Side-chain substitutions in a minibinder against a DNA polymerase beta-like region

The site poses a problem of mixed chemistry: a binder must cover exposed aromatic and aliphatic side chains while accommodating the charged and polar groups beside them. The target is the DNA polymerase beta-like region from Methanospirillum hungatei, possibly a single domain of the protein, and the binder has 72 residues. All structures here are models, and every effect on binding is a prediction drawn from them, not a measurement.

Target sequence: MYVKNIQEIPLNNSRIKDAIERYLTLIRKKYEDRIEEFILYGSVARSENNEKSDVNLLTIGTDDSCEVEFDIIGLSFDVFMETGIDISPKYRSRKQFDEYCSFSFLQNVIHDGVRIA

Starting binder: MEYKSEFLTEYKLRLIVEGKEFIFELQPSGIVFMFYDGELVGATKMNPKFSKQYLIYSAIKENFEKILEILQ

Here is the predicted structure of the unmutated complex.
């Protein structure tokens, strides 16, 4: 499933949508066009979440360095402090994503995920 | 809520929340200790397959109710 706007995600919980939107805003502000897409996956993407579920988000970007993953973990913590919503970030470069996309983890992310441009 | 965080080393983070200082320290075993005012006030076992940064931030989130209790 592809959405252009986080608010189009079929979730009833507006607090989760607002937290995701804040998180994406922070990442895009710092990295701008070096971010290609985001994928919401896991129980929230399947609408199987409870109040203790984290929000799983994969960020796909152009950078191959670990600095992006370091930064997005810190940004997800900032969102937690602002909203109480626990975002669990993962980062893959486009190259890493394409290389490992046949493995079971990324196949599940692609199959069940909501892709956000 | 006012906060700031700073990694002192790869294994140790200083968190200040509302003027109170907490230290989170990742052990080789994967346990993260939480200290307040020099005293051990929490310990959280984390899954060591994640990065050190992720483990420390996750331990903060898991212990956040305890932090709020201390702030009161």
């Amino acid at each position: 499933m592809y959405v252009k706007n986080i608010q189009e995600i079929p979730l009833n919980n507006s607090r989760i949508k607002d937290a995701i939107e804040r998180y994406l805003t922070l990442i895009r502000k710092k990295y701008e066009d070096r971010i290609e897409e985001f994928i919401l996956y896991g129980s929230v993407a399947r609408s199987e979440n409870n109040e203790k579920s984290d929000v799983n988000l994969l960020t796909i970007g152009t950078d191959d360095s670990c600095e992006v993953e370091f930064d997005i973990i810190g940004l997800s913590f900032d969102v937690f402090m602002e909203t109480g919503i626990d975002i669990s970030p993962k980062y893959r470069s486009r190259k890493q994503f394409d290389e490992y996309c046949s493995f079971s983890f990324l196949q599940n992310v692609i199959h069940d995920g909501v892709r956000i441009a | 809520m006012e906060y700031k965080s700073e990694f002192l080393t790869e294994y140790k983070l200083r968190l200040i929340v509302e003027g109170k200082e907490f230290i989170f320290e990742l052990q080789p075993s994967g346990i993260v200790f939480m200290f307040y005012d020099g005293e051990l006030v929490g310990a959280t076992k984390m899954n060591p397959k994640f990065s050190k940064q992720y483990l420390i931030y996750s331990a903060i989130k898991e212990n956040f109710e305890k932090i709020l209790e201390i702030l009161q």

On the target, a helix presents Phe70, Ile73, Gly74, Phe77, Asp78, Phe80 and Met81, and an adjacent strand presents Asp86, Ser88, Pro89 and Lys90. The starting binder meets them with its first helix (Gln53, Tyr54, Tyr57, Ile60, Lys61 and Phe64), the strand residues Tyr3 and Leu15, and the terminal Met1. Each trial makes substitutions in the incumbent, the best binder so far, and is compared with it.

Trial 1. With Q53V, Y54F and Y57Q, predicted affinity falls sharply. The variant cannot be placed reliably, so only the old contacts are known. Phenylalanine lacks the hydroxyl that binder Tyr54 offers target Ser88, and glutamine lacks the ring that binder Tyr57 lays over target Ile73, Gly74 and Phe77. Either loss could matter, as could removing the hydrogen bond from binder Gln53 to the target backbone at Phe70.

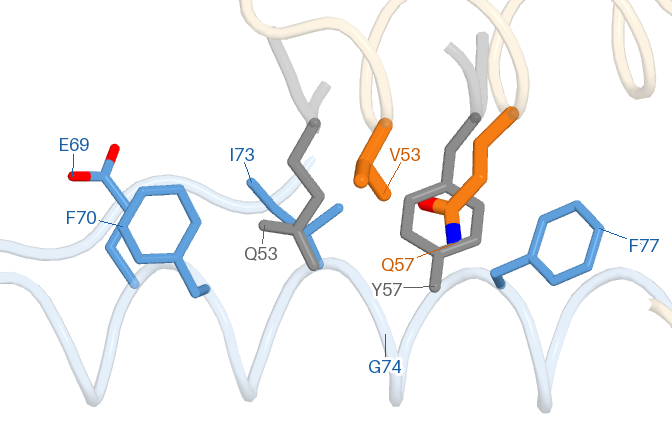
Y57Q and Q53V near target Phe70, Ile73, Gly74 and Phe77, with old side chains in gray, new ones in orange and target residues in blue. Here and below, any dashes link polar atoms that lie close in one sampled model; the text goes by what most predictions agree on, which may be fewer bonds.

Trial 2. Y3L, L15A and Y57F are strongly disfavored by the calculation, which finds no dependable binding geometry. In the incumbent, all three binder positions touch target Phe77, and Tyr3 also hydrogen-bonds to target Asp78. Leucine cannot make that bond and alanine shortens position 15, so the conservative Y57F need not be responsible.

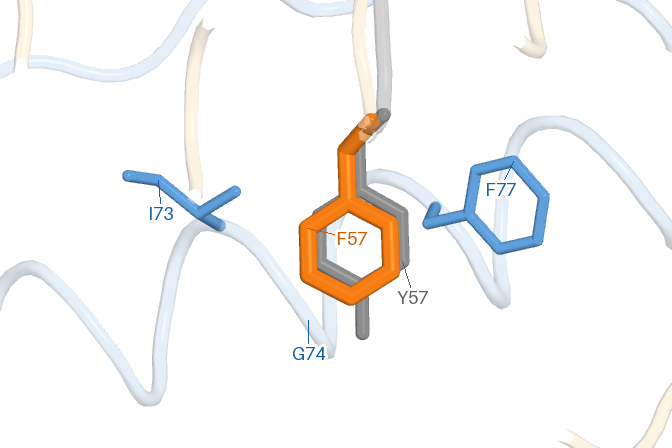
Y57F beside target Ile73, Gly74 and Phe77.

Trial 3. F50R, Q53V and F64L are predicted to boost binding. In a binder loop, Phe50 only grazes target Lys90, whereas Arg50 lies against it despite their like charges and hydrogen-bonds to target Ser88 and the Pro89 backbone. Binder Val53 gives up the backbone bond of glutamine but still meets target Phe70 and Ile73, and binder Leu64 still covers target Phe80 and Met81. Binder Phe7 gains contact with target Phe70, while binder Leu15 leaves target Phe77. The new polar bonds are a plausible source of the gain, though no substitution is isolated. All three are carried forward.

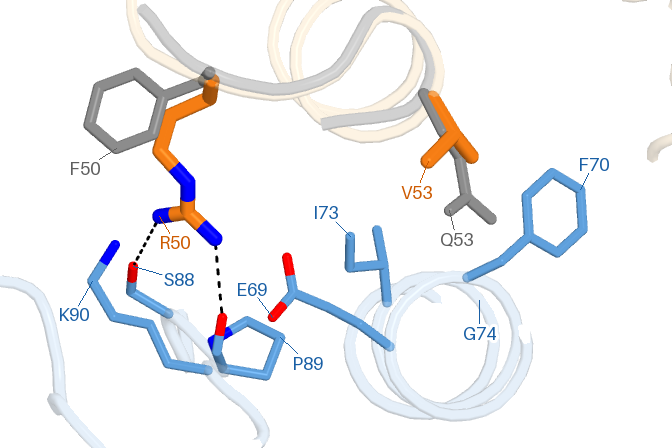
Q53V and F50R with target Phe70, Ile73, Ser88, Pro89 and Lys90.

Trial 4. The variant bearing F7L, Y54R and L64E is far inferior by the score. Its position on the target is uncertain. It shrinks binder Phe7 beside target Phe70, removes the binder Tyr54 ring from target Ile73, and puts a carboxylate where binder Leu64 meets target Phe80 and Met81. Burying charge against these nonpolar groups would probably be costly.

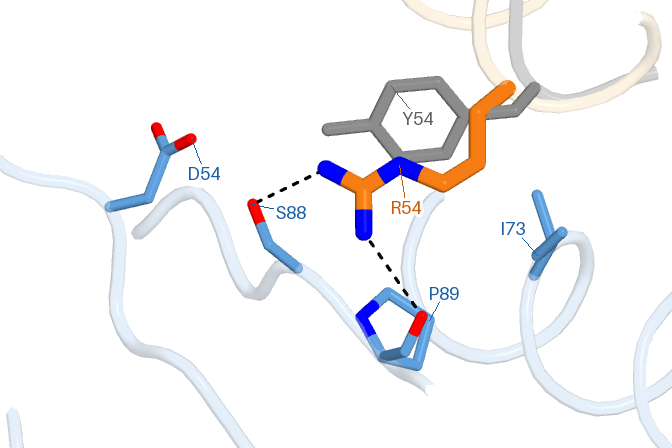
Y54R near target Asp54, Ile73, Ser88 and Pro89.

Trial 5. On substitution of K52R alone, predicted affinity rises. Neither lysine nor arginine at this position of the binder helix touches the target consistently, and binder Phe7 loses its contact with target Phe70. The contacts do not explain the gain. Arg52 joins the incumbent.

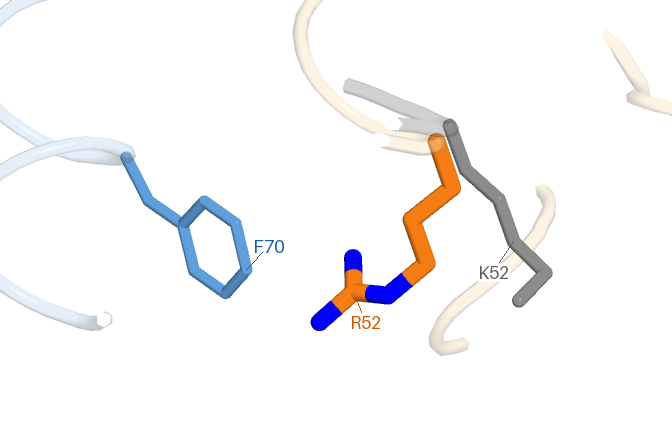
K52R with target Phe70.

Trial 6. Y54S, Y57F and I60N are predicted to diminish binding greatly, and no reliable complex emerges. Serine keeps a hydroxyl at binder position 54 but is probably too short to span target Ile73 and Ser88. Asparagine puts a polar amide where binder Ile60 meets target Phe77. The share of Y57F again remains unresolved.

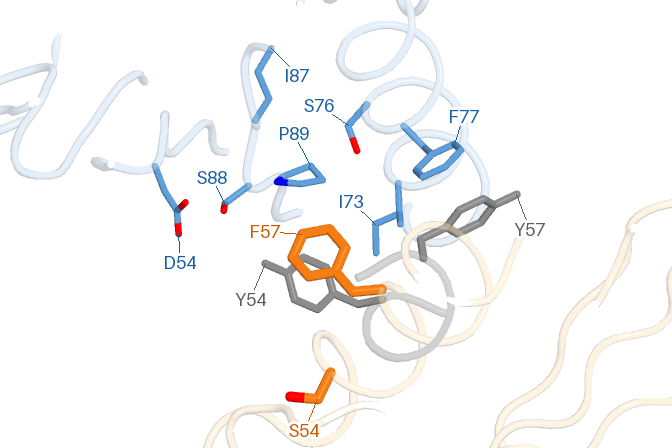
Y57F and Y54S with target Ile73, Phe77, Ser88 and Pro89.

Trial 7. The calculation heavily disfavors Y3V, S51W and K61F. Without a trustworthy model of the complex, the cause must be inferred. The substitutions remove the hydrogen bond from binder Tyr3 to target Asp78 and the salt bridge from binder Lys61 to target Asp86. Tryptophan may also crowd the spot where binder Ser51 skims target Phe70 and Ile73.

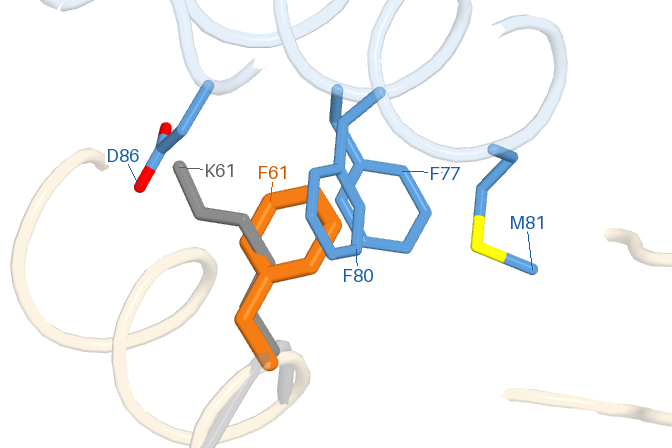
K61F, laid onto the earlier design's pose, with target Phe77, Phe80, Met81 and Asp86.

Trial 8. Y3F, I60P and K61N bring a steep fall in predicted affinity, leaving the binding geometry undetermined. Phenylalanine keeps the ring at binder position 3 but cannot hydrogen-bond to target Asp78, and asparagine cannot form a salt bridge with target Asp86. Proline, lacking a backbone NH, may also distort the binder helix over target Phe77.

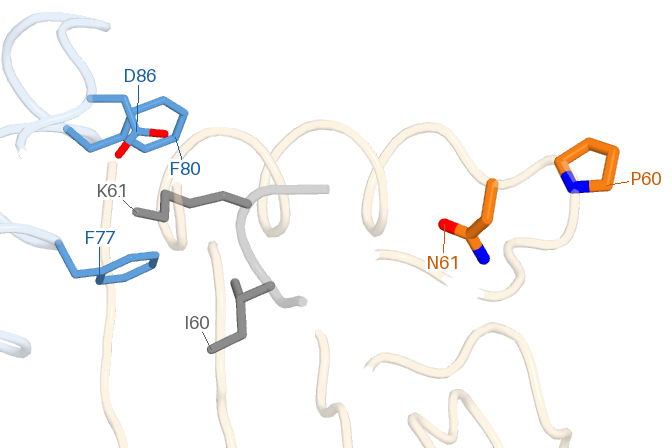
K61N and I60P, laid onto the earlier design's pose, with target Phe77, Phe80 and Asp86.

Trial 9. Together, Y3H, V53E and L64F are markedly inferior by the score. Binder His3 preserves the contacts of tyrosine, including the bond to target Asp78, and binder Phe64 covers target Phe80 and Met81 as leucine does. However, binder Glu53 retains target Phe70 but loses Ile73, and binder Arg50 loses its bond to target Ser88. These losses may outweigh the nonpolar contacts gained by binder Met1, Leu15 and Val17.

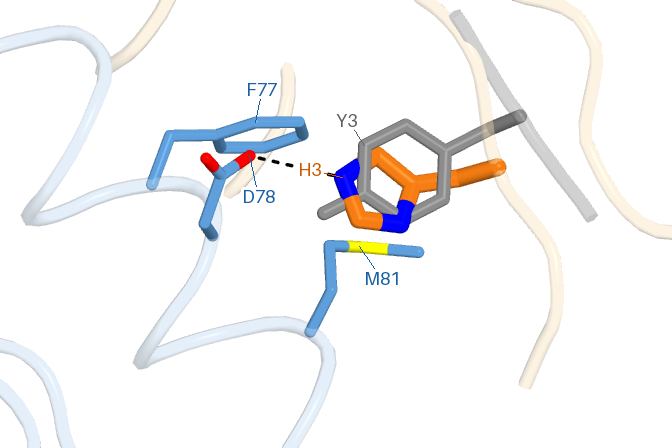
Y3H beside target Phe77, Asp78 and Met81.

Trial 10. For R50I, V53L and I60L, the calculation predicts greatly diminished binding and settles on no convincing arrangement. Isoleucine cannot reproduce the hydrogen bonds from binder Arg50 to the target strand. The leucines preserve nonpolar character but alter the branching presented to target Phe70, Ile73 and Phe77, so poor fit could also contribute.

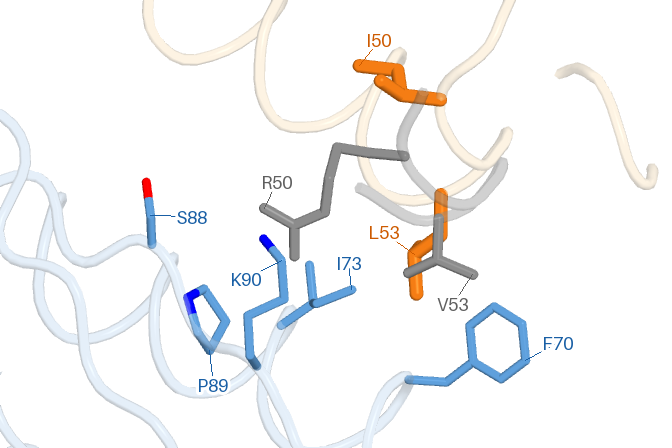
V53L and R50I with target Phe70, Ile73, Ser88, Pro89 and Lys90.

Trial 11. Predicted affinity falls with Y3H, R52L and I60V. Binder His3 again bonds to target Asp78, the smaller binder Val60 still reaches target Phe77, and position 52 stays without lasting contact. Binder Met1 and Leu15 even gain contacts with target Met81 and Phe77, respectively. The contacts leave this decline unexplained, although the variant gives up the arginine favored in trial 5.

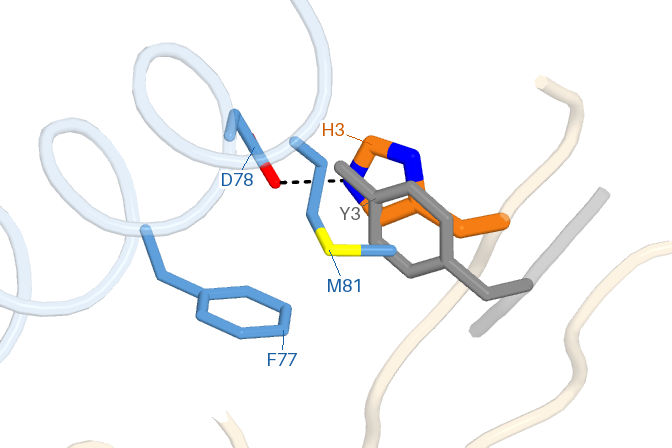
Y3H with target Phe77, Asp78 and Met81.

Trial 12. Y3R, Y57V and K61R are disfavored by a wide margin in the calculation, and the binder has no well-defined placement. The arginines could in principle pair with target Asp78 and Asp86, but may fit the neighboring nonpolar surface poorly. Valine is probably too small to replace binder Tyr57 across target Ile73, Gly74 and Phe77.

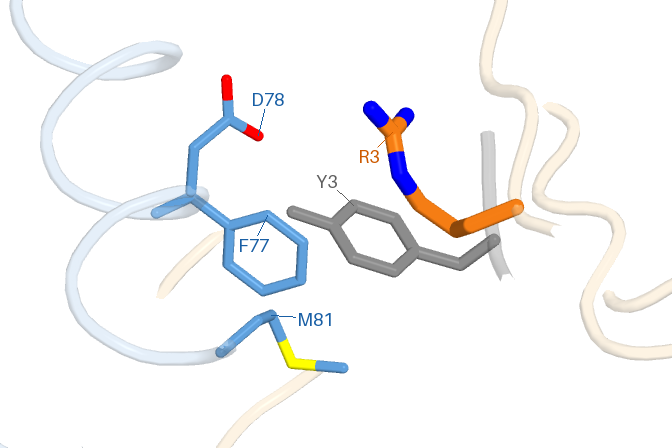
Y3R, laid onto the earlier design's pose, with target Phe77, Asp78 and Met81.

Trial 13. R52W, V53T and Y54Q are predicted to diminish binding severely. Binder Trp52 makes no regular contact, Thr53 keeps the contacts of valine, and Phe7 regains target Phe70. Binder Gln54 still touches target Ile73 but no longer bonds to Ser88, while binder Arg50 loses its bonds to target Ser88 and Pro89. This suggests that Tyr54 and Arg50 hold the target strand cooperatively, although the substitutions are not separated.

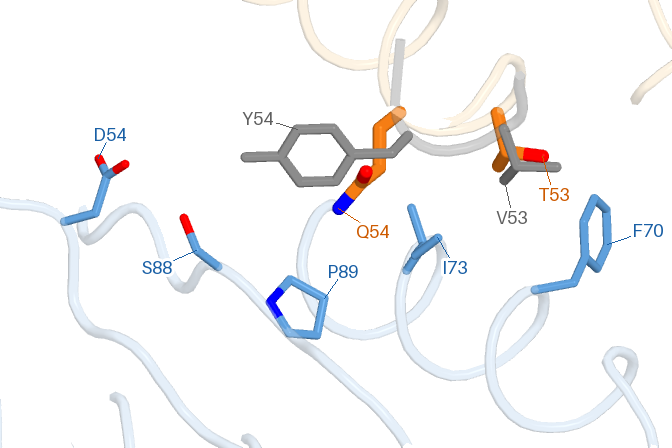
Y54Q and V53T with target Phe70, Ile73, Ser88 and Pro89.

Trial 14. K61W by itself produces a large fall in predicted affinity, with no credible bound model. Binder Lys61 runs its methylene chain along target Phe77 and Phe80 and ends in a salt bridge with target Asp86. Tryptophan offers nonpolar surface but is bulky and uncharged. The position evidently matters, though lost charge and crowding cannot be distinguished.

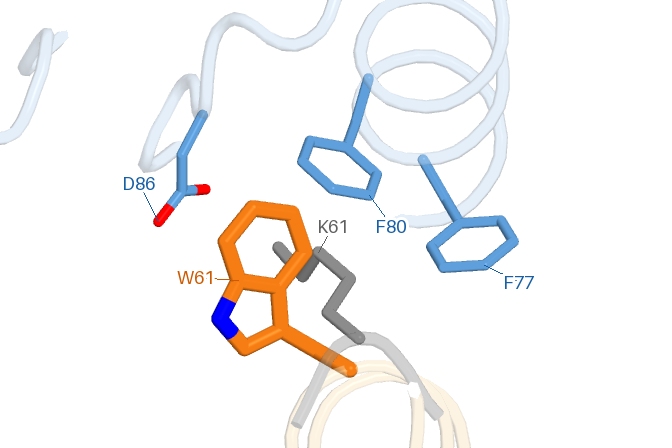
K61W beside target Phe77, Phe80 and Asp86.

Trial 15. By the score, R52D, Y54A and L64H make a far inferior binder, whose orientation on the target is unresolved. Alanine removes both the ring and the hydroxyl with which binder Tyr54 engages target Ile73 and Ser88. Histidine brings polarity toward target Phe80 and Met81, and aspartate reverses the charge at binder position 52. Any of these could contribute.

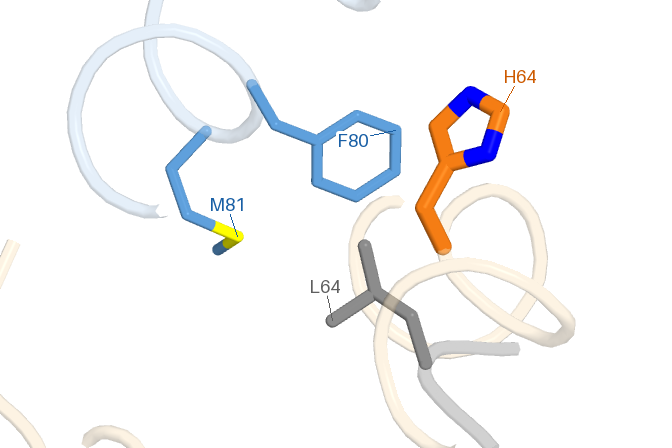
L64H beside target Phe80 and Met81.

Trial 16. E10D, I31T and P48L are favored by the calculation. Binder positions 10 and 48 lie in loops and 31 in a strand, and none has persistent target contact before or after. Binder Arg52, however, now rests against target Phe70. A subtle adjustment of the binder is possible, but its source cannot be assigned. All three substitutions are retained.

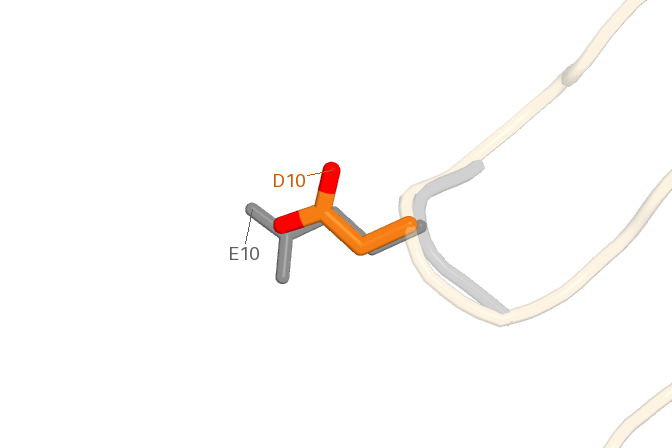
E10D, with no target residue close enough to be drawn.

The best design overall is that of trial 16, carrying E10D, I31T, P48L, F50R, K52R, Q53V and F64L. It is far superior to the starting binder by the score, and its interface is modeled with confidence.

Final binder: MEYKSEFLTDYKLRLIVEGKEFIFELQPSGTVFMFYDGELVGATKMNLKRSRVYLIYSAIKENLEKILEILQ

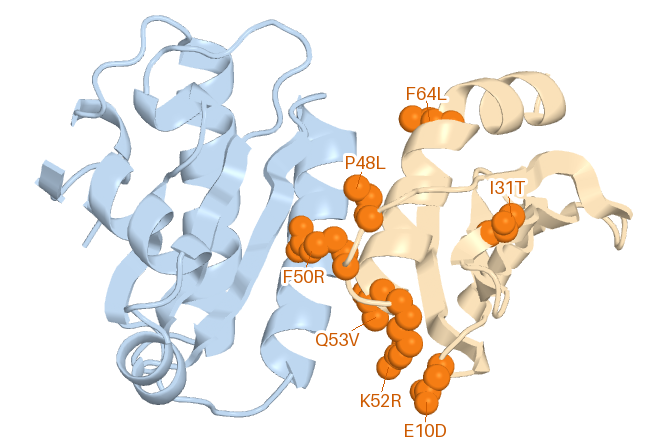
The whole final complex, with the target in pale blue, the binder in pale orange and side chains that differ from the start as orange spheres.

The predictions favor a nonpolar center bordered by well-placed polar groups. Over the target helix, the binder uses compact aliphatic side chains: Val53 on Phe70 and Ile73, Ile60 on Phe77, and Leu64 on Met81. The broad ring of binder Tyr57 spans target Ile73, Gly74 and Phe77, and arginine is preferred at binder position 52, beside target Phe70.

At the borders, the favored side chains combine packing with a polar bond. Binder Tyr3 covers target Phe77 and Met81 while bonding to Asp78, and binder Lys61 crosses target Phe77 and Phe80 to pair with Asp86. Binder Tyr54 touches target Ile73 and Pro89 and bonds to Ser88, while binder Arg50 bonds to target Ser88 and the Pro89 backbone.

The predictions argue against removing these polar bonds, shrinking the tyrosines, placing charged or polar groups at binder positions 60 and 64, or putting proline in the helix. Most of these cautions rest on combined substitutions; only the penalty for tryptophan in place of Lys61 is shown in isolation.